# Binding a mixed polar and greasy surface on an SDR oxidoreductase

How does a small protein hold a surface where hydrocarbon, charges and backbone hydrogen-bonding groups lie side by side? Covering hydrocarbon usually pays, but each polar group taken from water needs a new partner. This is the problem posed by a helix, the strands beside it and nearby loops on an SDR family NAD(P)-dependent oxidoreductase from Cytophagales.

Target sequence, possibly a single domain: MDQSLKNIISIVAGSTQSLEISIIRQLLQRGALVIVPAPNAETILRIKTEVADISTGSLVTLVTDPTDYERSKEIADHIQLSYGRIDLVIILSCATYSTLPLTELDYVTWDKMQYESLSSWFMAAKLLLPLMKYHGRGTFIQICSDPILLTSAPSPLGRIASLLHMEMSKELDREVGAYGVRYYHVFSQPENENVNRDKEADFILGLFEDNSTKTKALFHSPPRNVLVEDLL

Starting design, a 78-residue minibinder: SNERSVEAAQAQRAEVGKEFGTDDELELFRLELAVQRAMKANGFDFSKPHTDEEFLAAVKKTLADARAKGTDLREYLR

Modelled complex:
Amino acid sequence: MDQSLKNIISIVAGSTQSLEISIIRQLLQRGALVIVPAPNAETILRIKTEVADISTGSLVTLVTDPTDYERSKEIADHIQLSYGRIDLVIILSCATYSTLPLTELDYVTWDKMQYESLSSWFMAAKLLLPLMKYHGRGTFIQICSDPILLTSAPSPLGRIASLLHMEMSKELDREVGAYGVRYYHVFSQPENENVNRDKEADFILGLFEDNSTKTKALFHSPPRNVLVEDLL
Amino acid sequence: SNERSVEAAQAQRAEVGKEFGTDDELELFRLELAVQRAMKANGFDFSKPHTDEEFLAAVKKTLADARAKGTDLREYLR
């Protein structure tokens, strides 16, 4: 019975794609408390169904709009007032970006990228990183789909979004590093790739669990032999 | 320390659920926050060291005081 993450307070937010489910499952299997804000009751029901076979850990689900500052502040306040800490934050910024040339994008698509790709991640950083800094510990992991590295159909908008996320991660890592807070930016394979999500999730949780100096780098990509099933 | 165990937080949820007769997750979350804000307004200092037992005693006292006075704890959610 694996209890290696007993009493670990974690939050996992973002897309309900297969990677998020694998992360939640593995955290629960190791005994963690996992807070999962989700946009609607249907998403919550799906998550509960996908983890129903797991008898360890504790799942806490909440219906919330991740771009709603007041509701997001209520979540941060509740974590602080209930537990007095936050140990692990995992944010999945899994957006599908238009493949059109930039001059062919409509204005709405451009505005939507700025709003959706940054707001929920910034909100989590704004409200939860200060808690970690105050306590002098914690791990924040941003997981970003990286269409720049992995697609035969490049996305100029996706490339821009990836670079913005990388630069913001550099600034946040710089801000918190002196306070004993670990910040990681992980590049994830697109949902349409043939990827072993359980191995990908294990790699990501390994960053949290491994305090060695080899894991202090900001940027991480799971190795190809971890992600891709053996070919022929 | 000023940190609480998962067991203490689960005990708070049980006390709140019993007091309000609910097992709805969103309702419990909001009622717990309301209780915690009432505790803070009534002088419980979450930043100072305390035991799980002291935390839970403060939860129970806050619930009992609100019941006795007819206080609507949901007022703390505004």
């Amino acid at each position: 019975m694996d209890q290696s993450l007993k009493n670990i307070i974690s939050i996992v937010a973002g897309s309900t794609q297969s990677l998020e489910i694998s992360i939640i499952r593995q955290l629960l299997q190791r005994g963690a408390l996992v807070i999962v804000p989700a946009p609607n009751a249907e998403t919550i029901l799906r998550i509960k169904t996908e983890v129903a076979d797991i008898s360890t850990g504790s799942l806490v689900t909440l219906v919330t709009d991740p771009t709603d500052y007041e509701r997001s502040k209520e979540i941060a306040d509740h974590i602080q007032l209930s537990y007095g800490r936050i140990d692990l934050v995992i944010i999945l910024s899994c957006a599908t970006y238009s493949t059109l040339p930039l001059t062919e994008l409509d204005y709405v698509t451009w505005d939507k990228m700025q709003y959706e790709s940054l707001s929920s991640w910034f909100m989590a950083a704004k409200l939860l990183l200060p808690l970690m800094k105050y306590h002098g510990r914690g791990t924040f992991i941003q997981i970003c789909s990286d269409p720049i590295l992995l697609t035969s159909a490049p996305s100029p908008l996706g490339r821009i979004a990836s670079l913005l996320h990388m630069e913001m991660s550099k600034e946040l890592d710089r801000e918190v590093g002196a306070y004993g807070v670990r910040y990681y930016h992980v590049f994830s394979q697109p949902e349409n790739e043939n990827v072993n999500r359980d191995k990908e999730a294990d790699f990501i949780l390994g960053l949290f669990e491994d305090n060695s100096t080899k894991t202090k780098a900001l940027f991480h990509s799971p190795p190809r032999n971890v992600l891709v099933e053996d070919l022929l | 320390s000023n940190e609480r165990s998962v067991e203490a937080a689960q005990a708070q949820r049980a006390e709140v659920g019993k007091e309000f007769g609910t097992d709805d997750e969103l309702e419990l979350f909001r009622l717990e926050l309301a209780v915690q804000r009432a505790m803070k307004a009534n002088g419980f200092d979450f930043s100072k060291p305390h035991t799980d037992e002291e935390f839970l005693a403060a939860v129970k006292k806050t619930l009992a005081d609100a019941r006795a006075k007819g206080t609507d704890l949901r007022e703390y959610l505004r």

All structures and outcomes here are predictions from a model, untested by experiment. Each candidate carries substitutions in the binder and is compared with the baseline, the best design up to that point.

## 1. L26S/F55Y

Binder L26, in helix 2, only grazes target V63 and R71, while F55, in helix 3, brushes target L81. Looking at L26S/F55Y, the predicted binding verdict is strongly favorable, and this candidate becomes the baseline.

S26 packs against target L62 and hydrogen-bonds to the V63 backbone; Y55 remains marginal. Binder R4 loses its packing on target Y83, and V6 its hydrogen bond to target N7. A small hydroxyl plausibly suits the strand's backbone, but neither substitution is tested alone, so the credit cannot be assigned.

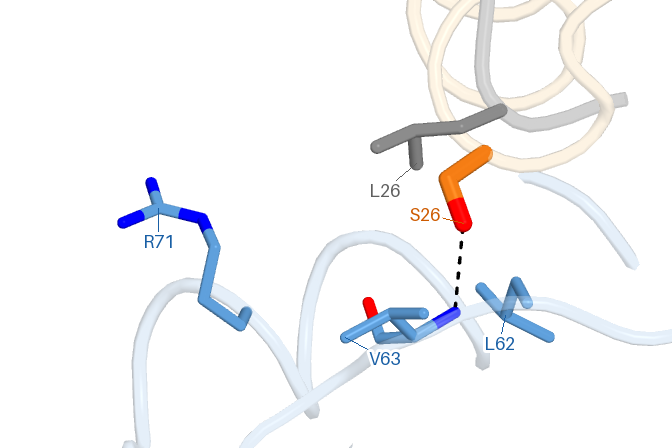
L26S near target L62, V63 and R71, with the old side chain gray, the new one orange and target residues blue. These views use one predicted model apiece and draw its polar contacts as dashes; only those that persist from model to model count as bonds in the text.

## 2. A9Q

In helix 1, binder A9 rests against target Y83. It would seem that A9Q leaves predicted affinity far lower, so the baseline stands.

The binder adopts a different pose, with Q9 against target L81 and S82. Probably a space that suits a methyl group cannot hold glutamine.

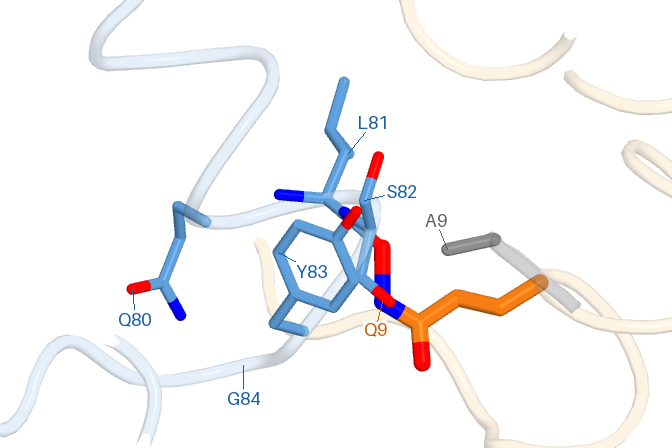
A9Q beside target Q80 through G84, with the old binder superimposed on the new pose.

## 3. V6F

Binder V6, also in helix 1, packs on target L33. The V6F variant is set against the baseline, and its modelled binding is far inferior. We keep valine.

F6 lies against target R85 instead. Binder F29 gains contacts, but E25 loses its links to target K48 and T61, and R4 its hydrogen bond to target Q80. The ring is probably too bulky for valine's place and disturbs the wider interface.

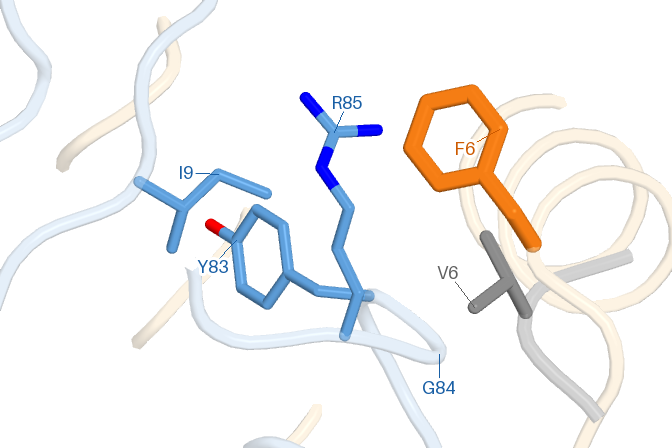
V6F near target I9, Y83, G84 and R85, with the old binder superimposed on the new pose.

## 4. R30W

Binder R30, in helix 2, forms a salt bridge with target E74 while lying close to the like charge of target R71. Should R30W be adopted, the target is predicted to be held more weakly, so arginine stays.

W30 packs on target L62, R71 and E74, and binder F29 and E32 add contacts. The salt bridge apparently matters more than the extra packing and relief from repulsion.

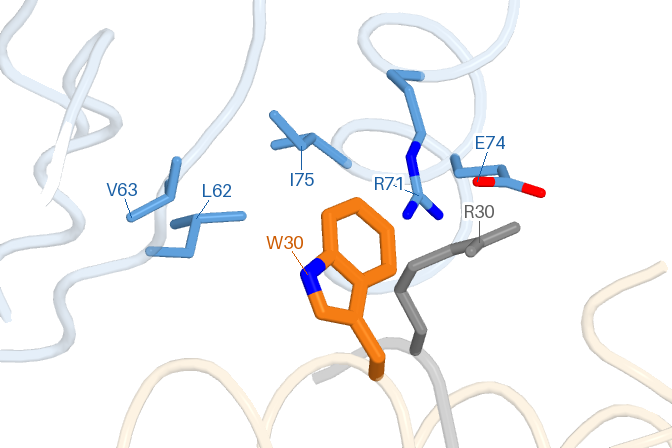
R30W among target L62, V63, R71, E74 and I75.

## 5. E3P

In the N-terminal loop, binder E3 leans on target R85 and pairs with target R137. On evaluation, E3P is predicted to bind about as strongly as the baseline, and is not kept.

Proline still touches R85, but the salt bridge goes, as do the hydrogen bonds from binder R4's backbone to target Y83 and R85. Binder F29 gains target V60. The ion pair may be worth little because water competes for both charges.

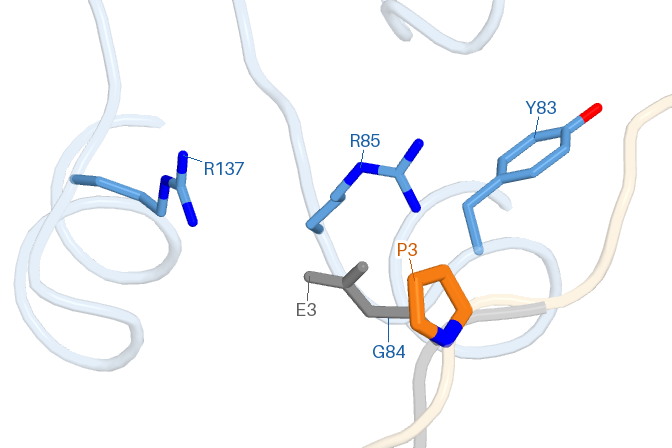
E3P near target Y83, G84, R85 and R137.

## 6. A9L

We return to binder A9 and its contact with target Y83. Looking at A9L, the computed binding verdict is strongly unfavorable, and alanine remains.

Leucine still packs on Y83, but binder R4 loses hydrogen bonds to target Q80, Y83 and R85. Since polar glutamine and nonpolar leucine both do badly, size is the likely problem.

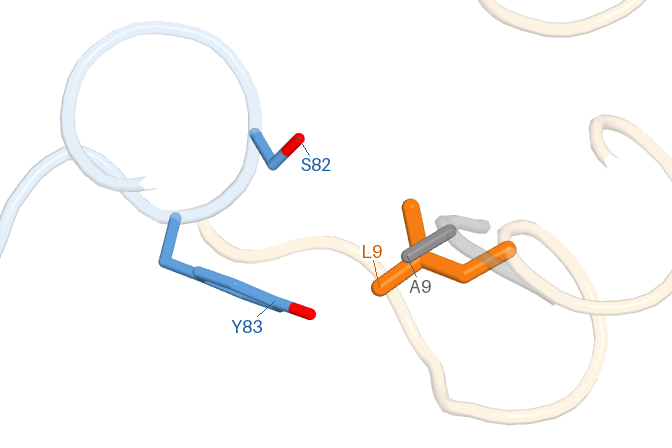
A9L beside target S82 and Y83.

## 7. Q36L

Binder Q36, in helix 2, packs on target L81 and hydrogen-bonds to target S82. It would seem that Q36L leaves predicted affinity higher, and it joins the baseline.

L36 packs on both residues, while binder F29 gains target V60 and E32 settles against target H78. Covering the greasy L81 with hydrocarbon probably repays the lost hydrogen bond.

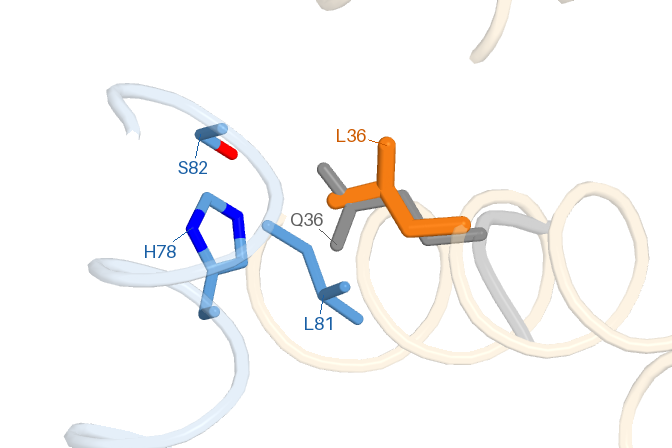
Q36L against target H78, L81 and S82.

## 8. F46Y

Binder F46 reaches target L81 from a loop. The F46Y variant is set against the baseline, and its predicted binding is essentially indistinguishable. Phenylalanine stays.

Y46 makes the same contact. The ring presumably does the work, and the hydroxyl finds no partner on the target.

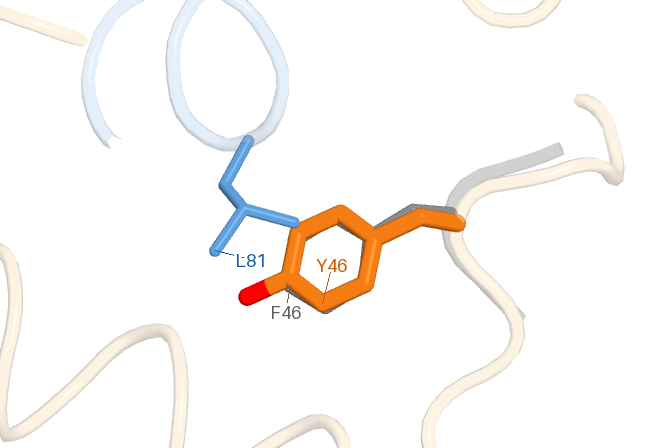
F46Y next to target L81.

## 9. R30K

Binder R30 pairs with target E74, close to target R71. Should R30K be adopted, the target is expected to be held about equally tightly, so the baseline is unchanged.

Lysine keeps both the salt bridge and the nearby repulsion, although binder F29 slips off target V60. Together with R30W, this suggests that positive charge matters more than arginine's particular shape.

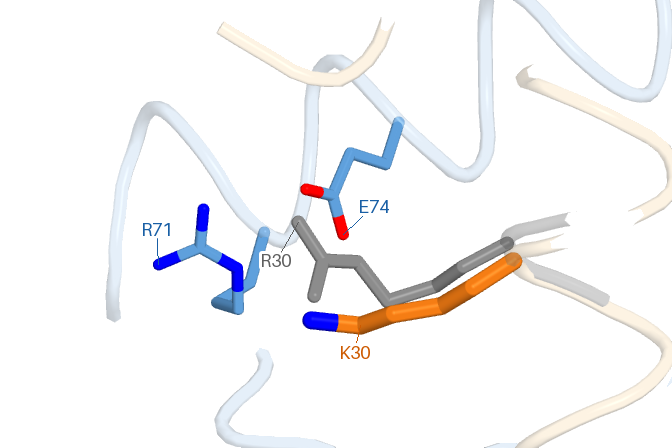
R30K near target R71 and E74.

## 10. R4L/S26D

In the N-terminal loop, binder R4 hydrogen-bonds to the backbone of target Q80, L81 and S82, packs on S82 and Y83, and binds Y83 and R85 through its own backbone. Binder S26 contacts target L62 and the V63 backbone. On evaluation, R4L/S26D is predicted to bind far more weakly than the baseline, and both are discarded.

L4 merely skims the target, whereas D26 keeps serine's contacts and adds packing on V63. Losing arginine's network is the visible suspect, but an acid against the strand could also be costly.

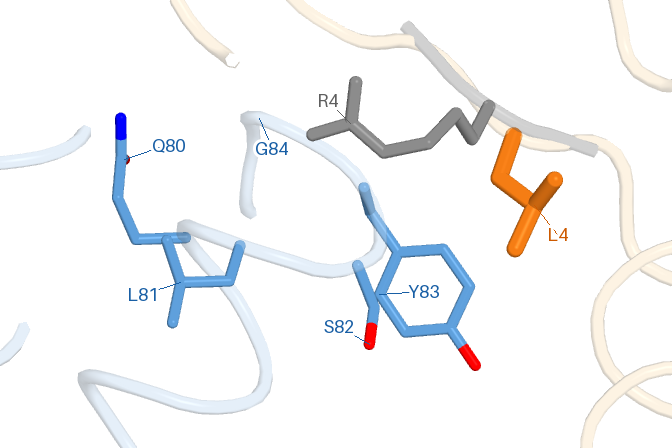
R4L beside target Q80 through G84.

## 11. R4Y/E7Q

Binder R4 grips the backbone at the end of the target helix, and E7, in helix 1, forms a salt bridge with target K6. Looking at R4Y/E7Q, the predicted binding verdict is unfavorable, and neither is retained.

Y4 only brushes target L81, S82, Y83 and R85, and Q7 makes no lasting contact. Either loss could explain the result.

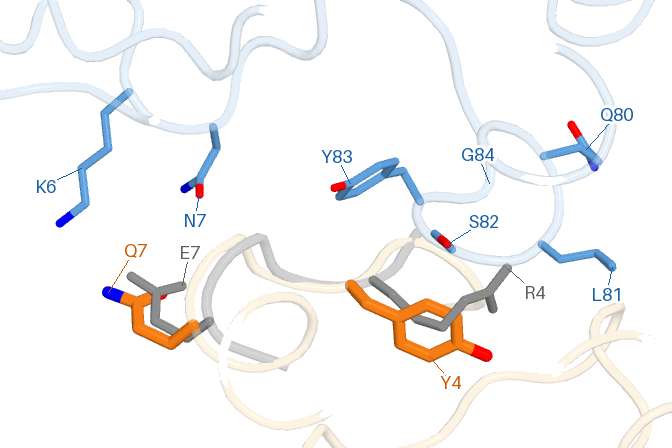
R4Y and E7Q near target K6, N7 and Q80 through G84.

## 12. Q10D

Binder Q10, in helix 1, hydrogen-bonds to target S58. It would seem that Q10D leaves predicted affinity about where it was, so glutamine stays.

The shorter aspartate hardly reaches S58, suggesting that this hydrogen bond contributes little.

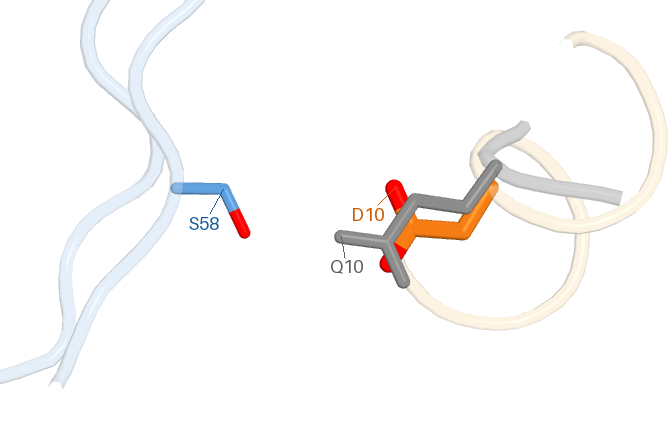
Q10D near target S58.

## 13. E3S/R4F

Binder E3 contacts target R85 and R137, next to R4 and its network of hydrogen bonds. The E3S/R4F variant is set against the baseline, and its computed binding is about the same. It is not carried forward.

S3 packs on target Y83 and hydrogen-bonds to its backbone, while F4 makes a backbone-to-backbone hydrogen bond with target S82. The loop may have found an alternative grip that offsets the loss of arginine.

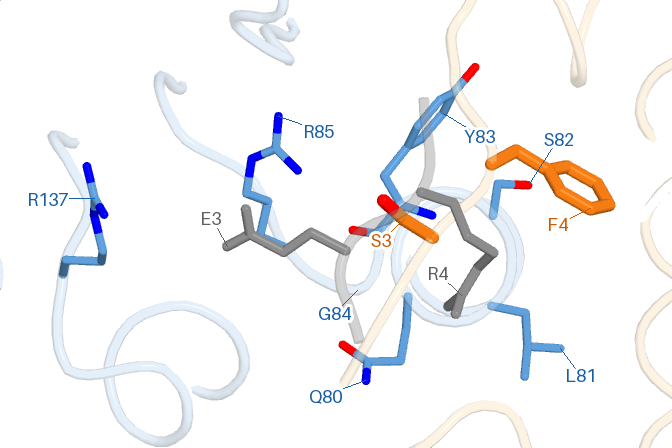
E3S and R4F near target Q80 through R85, and R137.

## 14. Q12M

Binder Q12, in helix 1, makes only glancing contact with target H78 and S82. Should Q12M be adopted, the target is predicted to be held more tightly, and we take it into the baseline.

M12 has no persistent contact with the target, so the contacts do not explain the gain. An effect on the binder's own helices is conceivable.

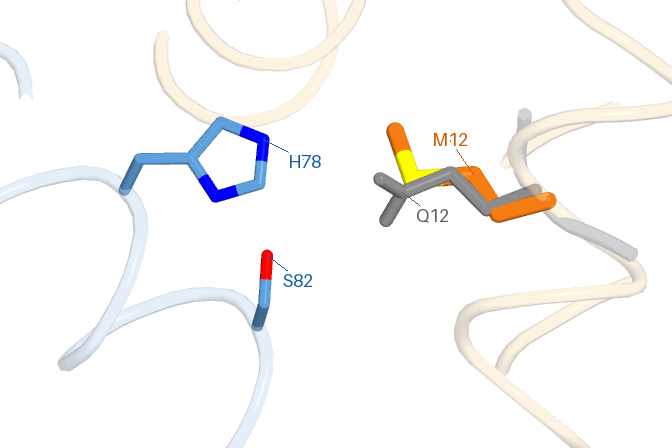
Q12M near target H78 and S82.

## 15. R30Q

Binder R30 still supplies the salt bridge to target E74. On evaluation, R30Q is predicted to bind far more weakly than the baseline, and is dropped.

The pose changes, and Q30 hydrogen-bonds to the backbone of target T61. With lysine tolerated and both neutral replacements worse, the pairing with E74 probably helps hold helix 2 in position.

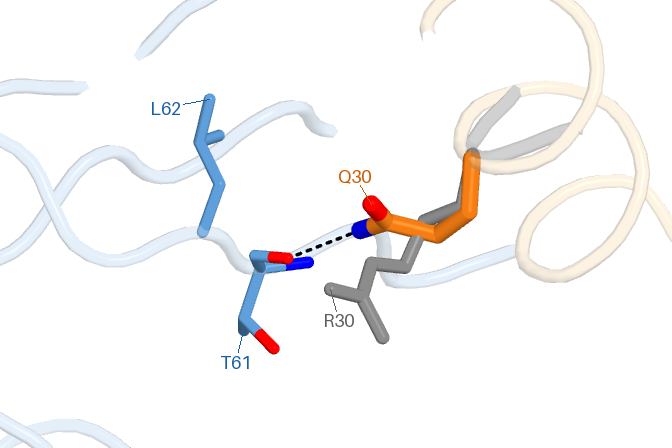
R30Q near target T61 and L62, with the old binder superimposed on the new pose.

## 16. V6A

Binder V6 sits against target L33. Looking at V6A, the predicted binding verdict is neutral, and valine remains.

Alanine still reaches that leucine, although binder R4 loses its hydrogen bond to target Q80. Given V6F, this position seems to tolerate shrinking much better than added bulk.

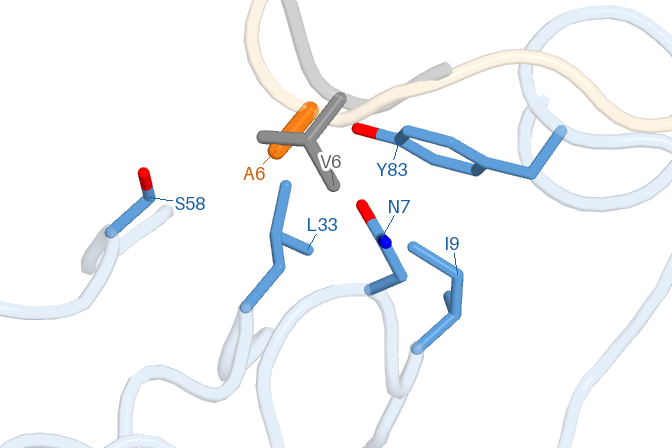
V6A among target N7, I9, L33, S58 and Y83.

## 17. R4Y

Binder R4 donates hydrogen bonds to the backbone of target Q80, L81 and S82. It would seem that R4Y alone leaves predicted affinity lower, so the baseline stands.

Y4 packs on target S82 and Y83 and keeps the backbone bond to R85, but the other hydrogen bonds vanish, along with binder E3's salt bridge to R85. Arginine likely suits the carbonyls exposed at a helix's end, though E3S/R4F suggests that a rearranged loop can compensate.

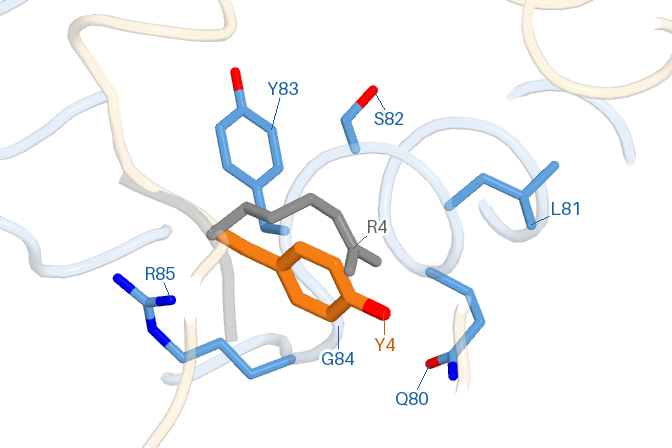
R4Y beside target Q80 through R85.

## What this target wants

The best design carries Q12M/L26S/Q36L/F55Y. It is predicted to bind far better than the start, with a confidently modelled interface.

Final sequence: SNERSVEAAQAMRAEVGKEFGTDDESELFRLELAVLRAMKANGFDFSKPHTDEEYLAAVKKTLADARAKGTDLREYLR

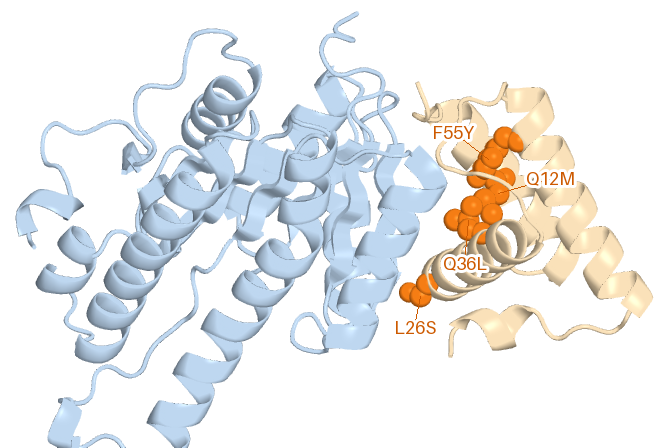
The final complex, with the target pale blue, the binder pale orange and side chains that differ from the start as orange spheres.

The predictions favor a nonpolar center along binder helix 2. F29 covers target V60, L62, I75 and H78, and binder L33 lies along the target helix, though neither is varied here. Leucine is preferred to glutamine at binder position 36, over target L81, and either phenylalanine or tyrosine serves at 46.

Around that center, they favor arginine or lysine at binder position 30, facing target E74, and arginine at 4, against the end of the target helix. Binder E25 and R37, also unvaried, pair with target K48 and D77. Serine at 26 and tyrosine at 55 are supported only as a pair, and methionine at 12 helps for unclear reasons. Binder positions 3 and 10 appear forgiving.

The predictions argue against enlarging alanine at binder position 9, placing a bulky ring at 6, neutralizing 30, or removing arginine from 4 without a replacement grip on the target backbone.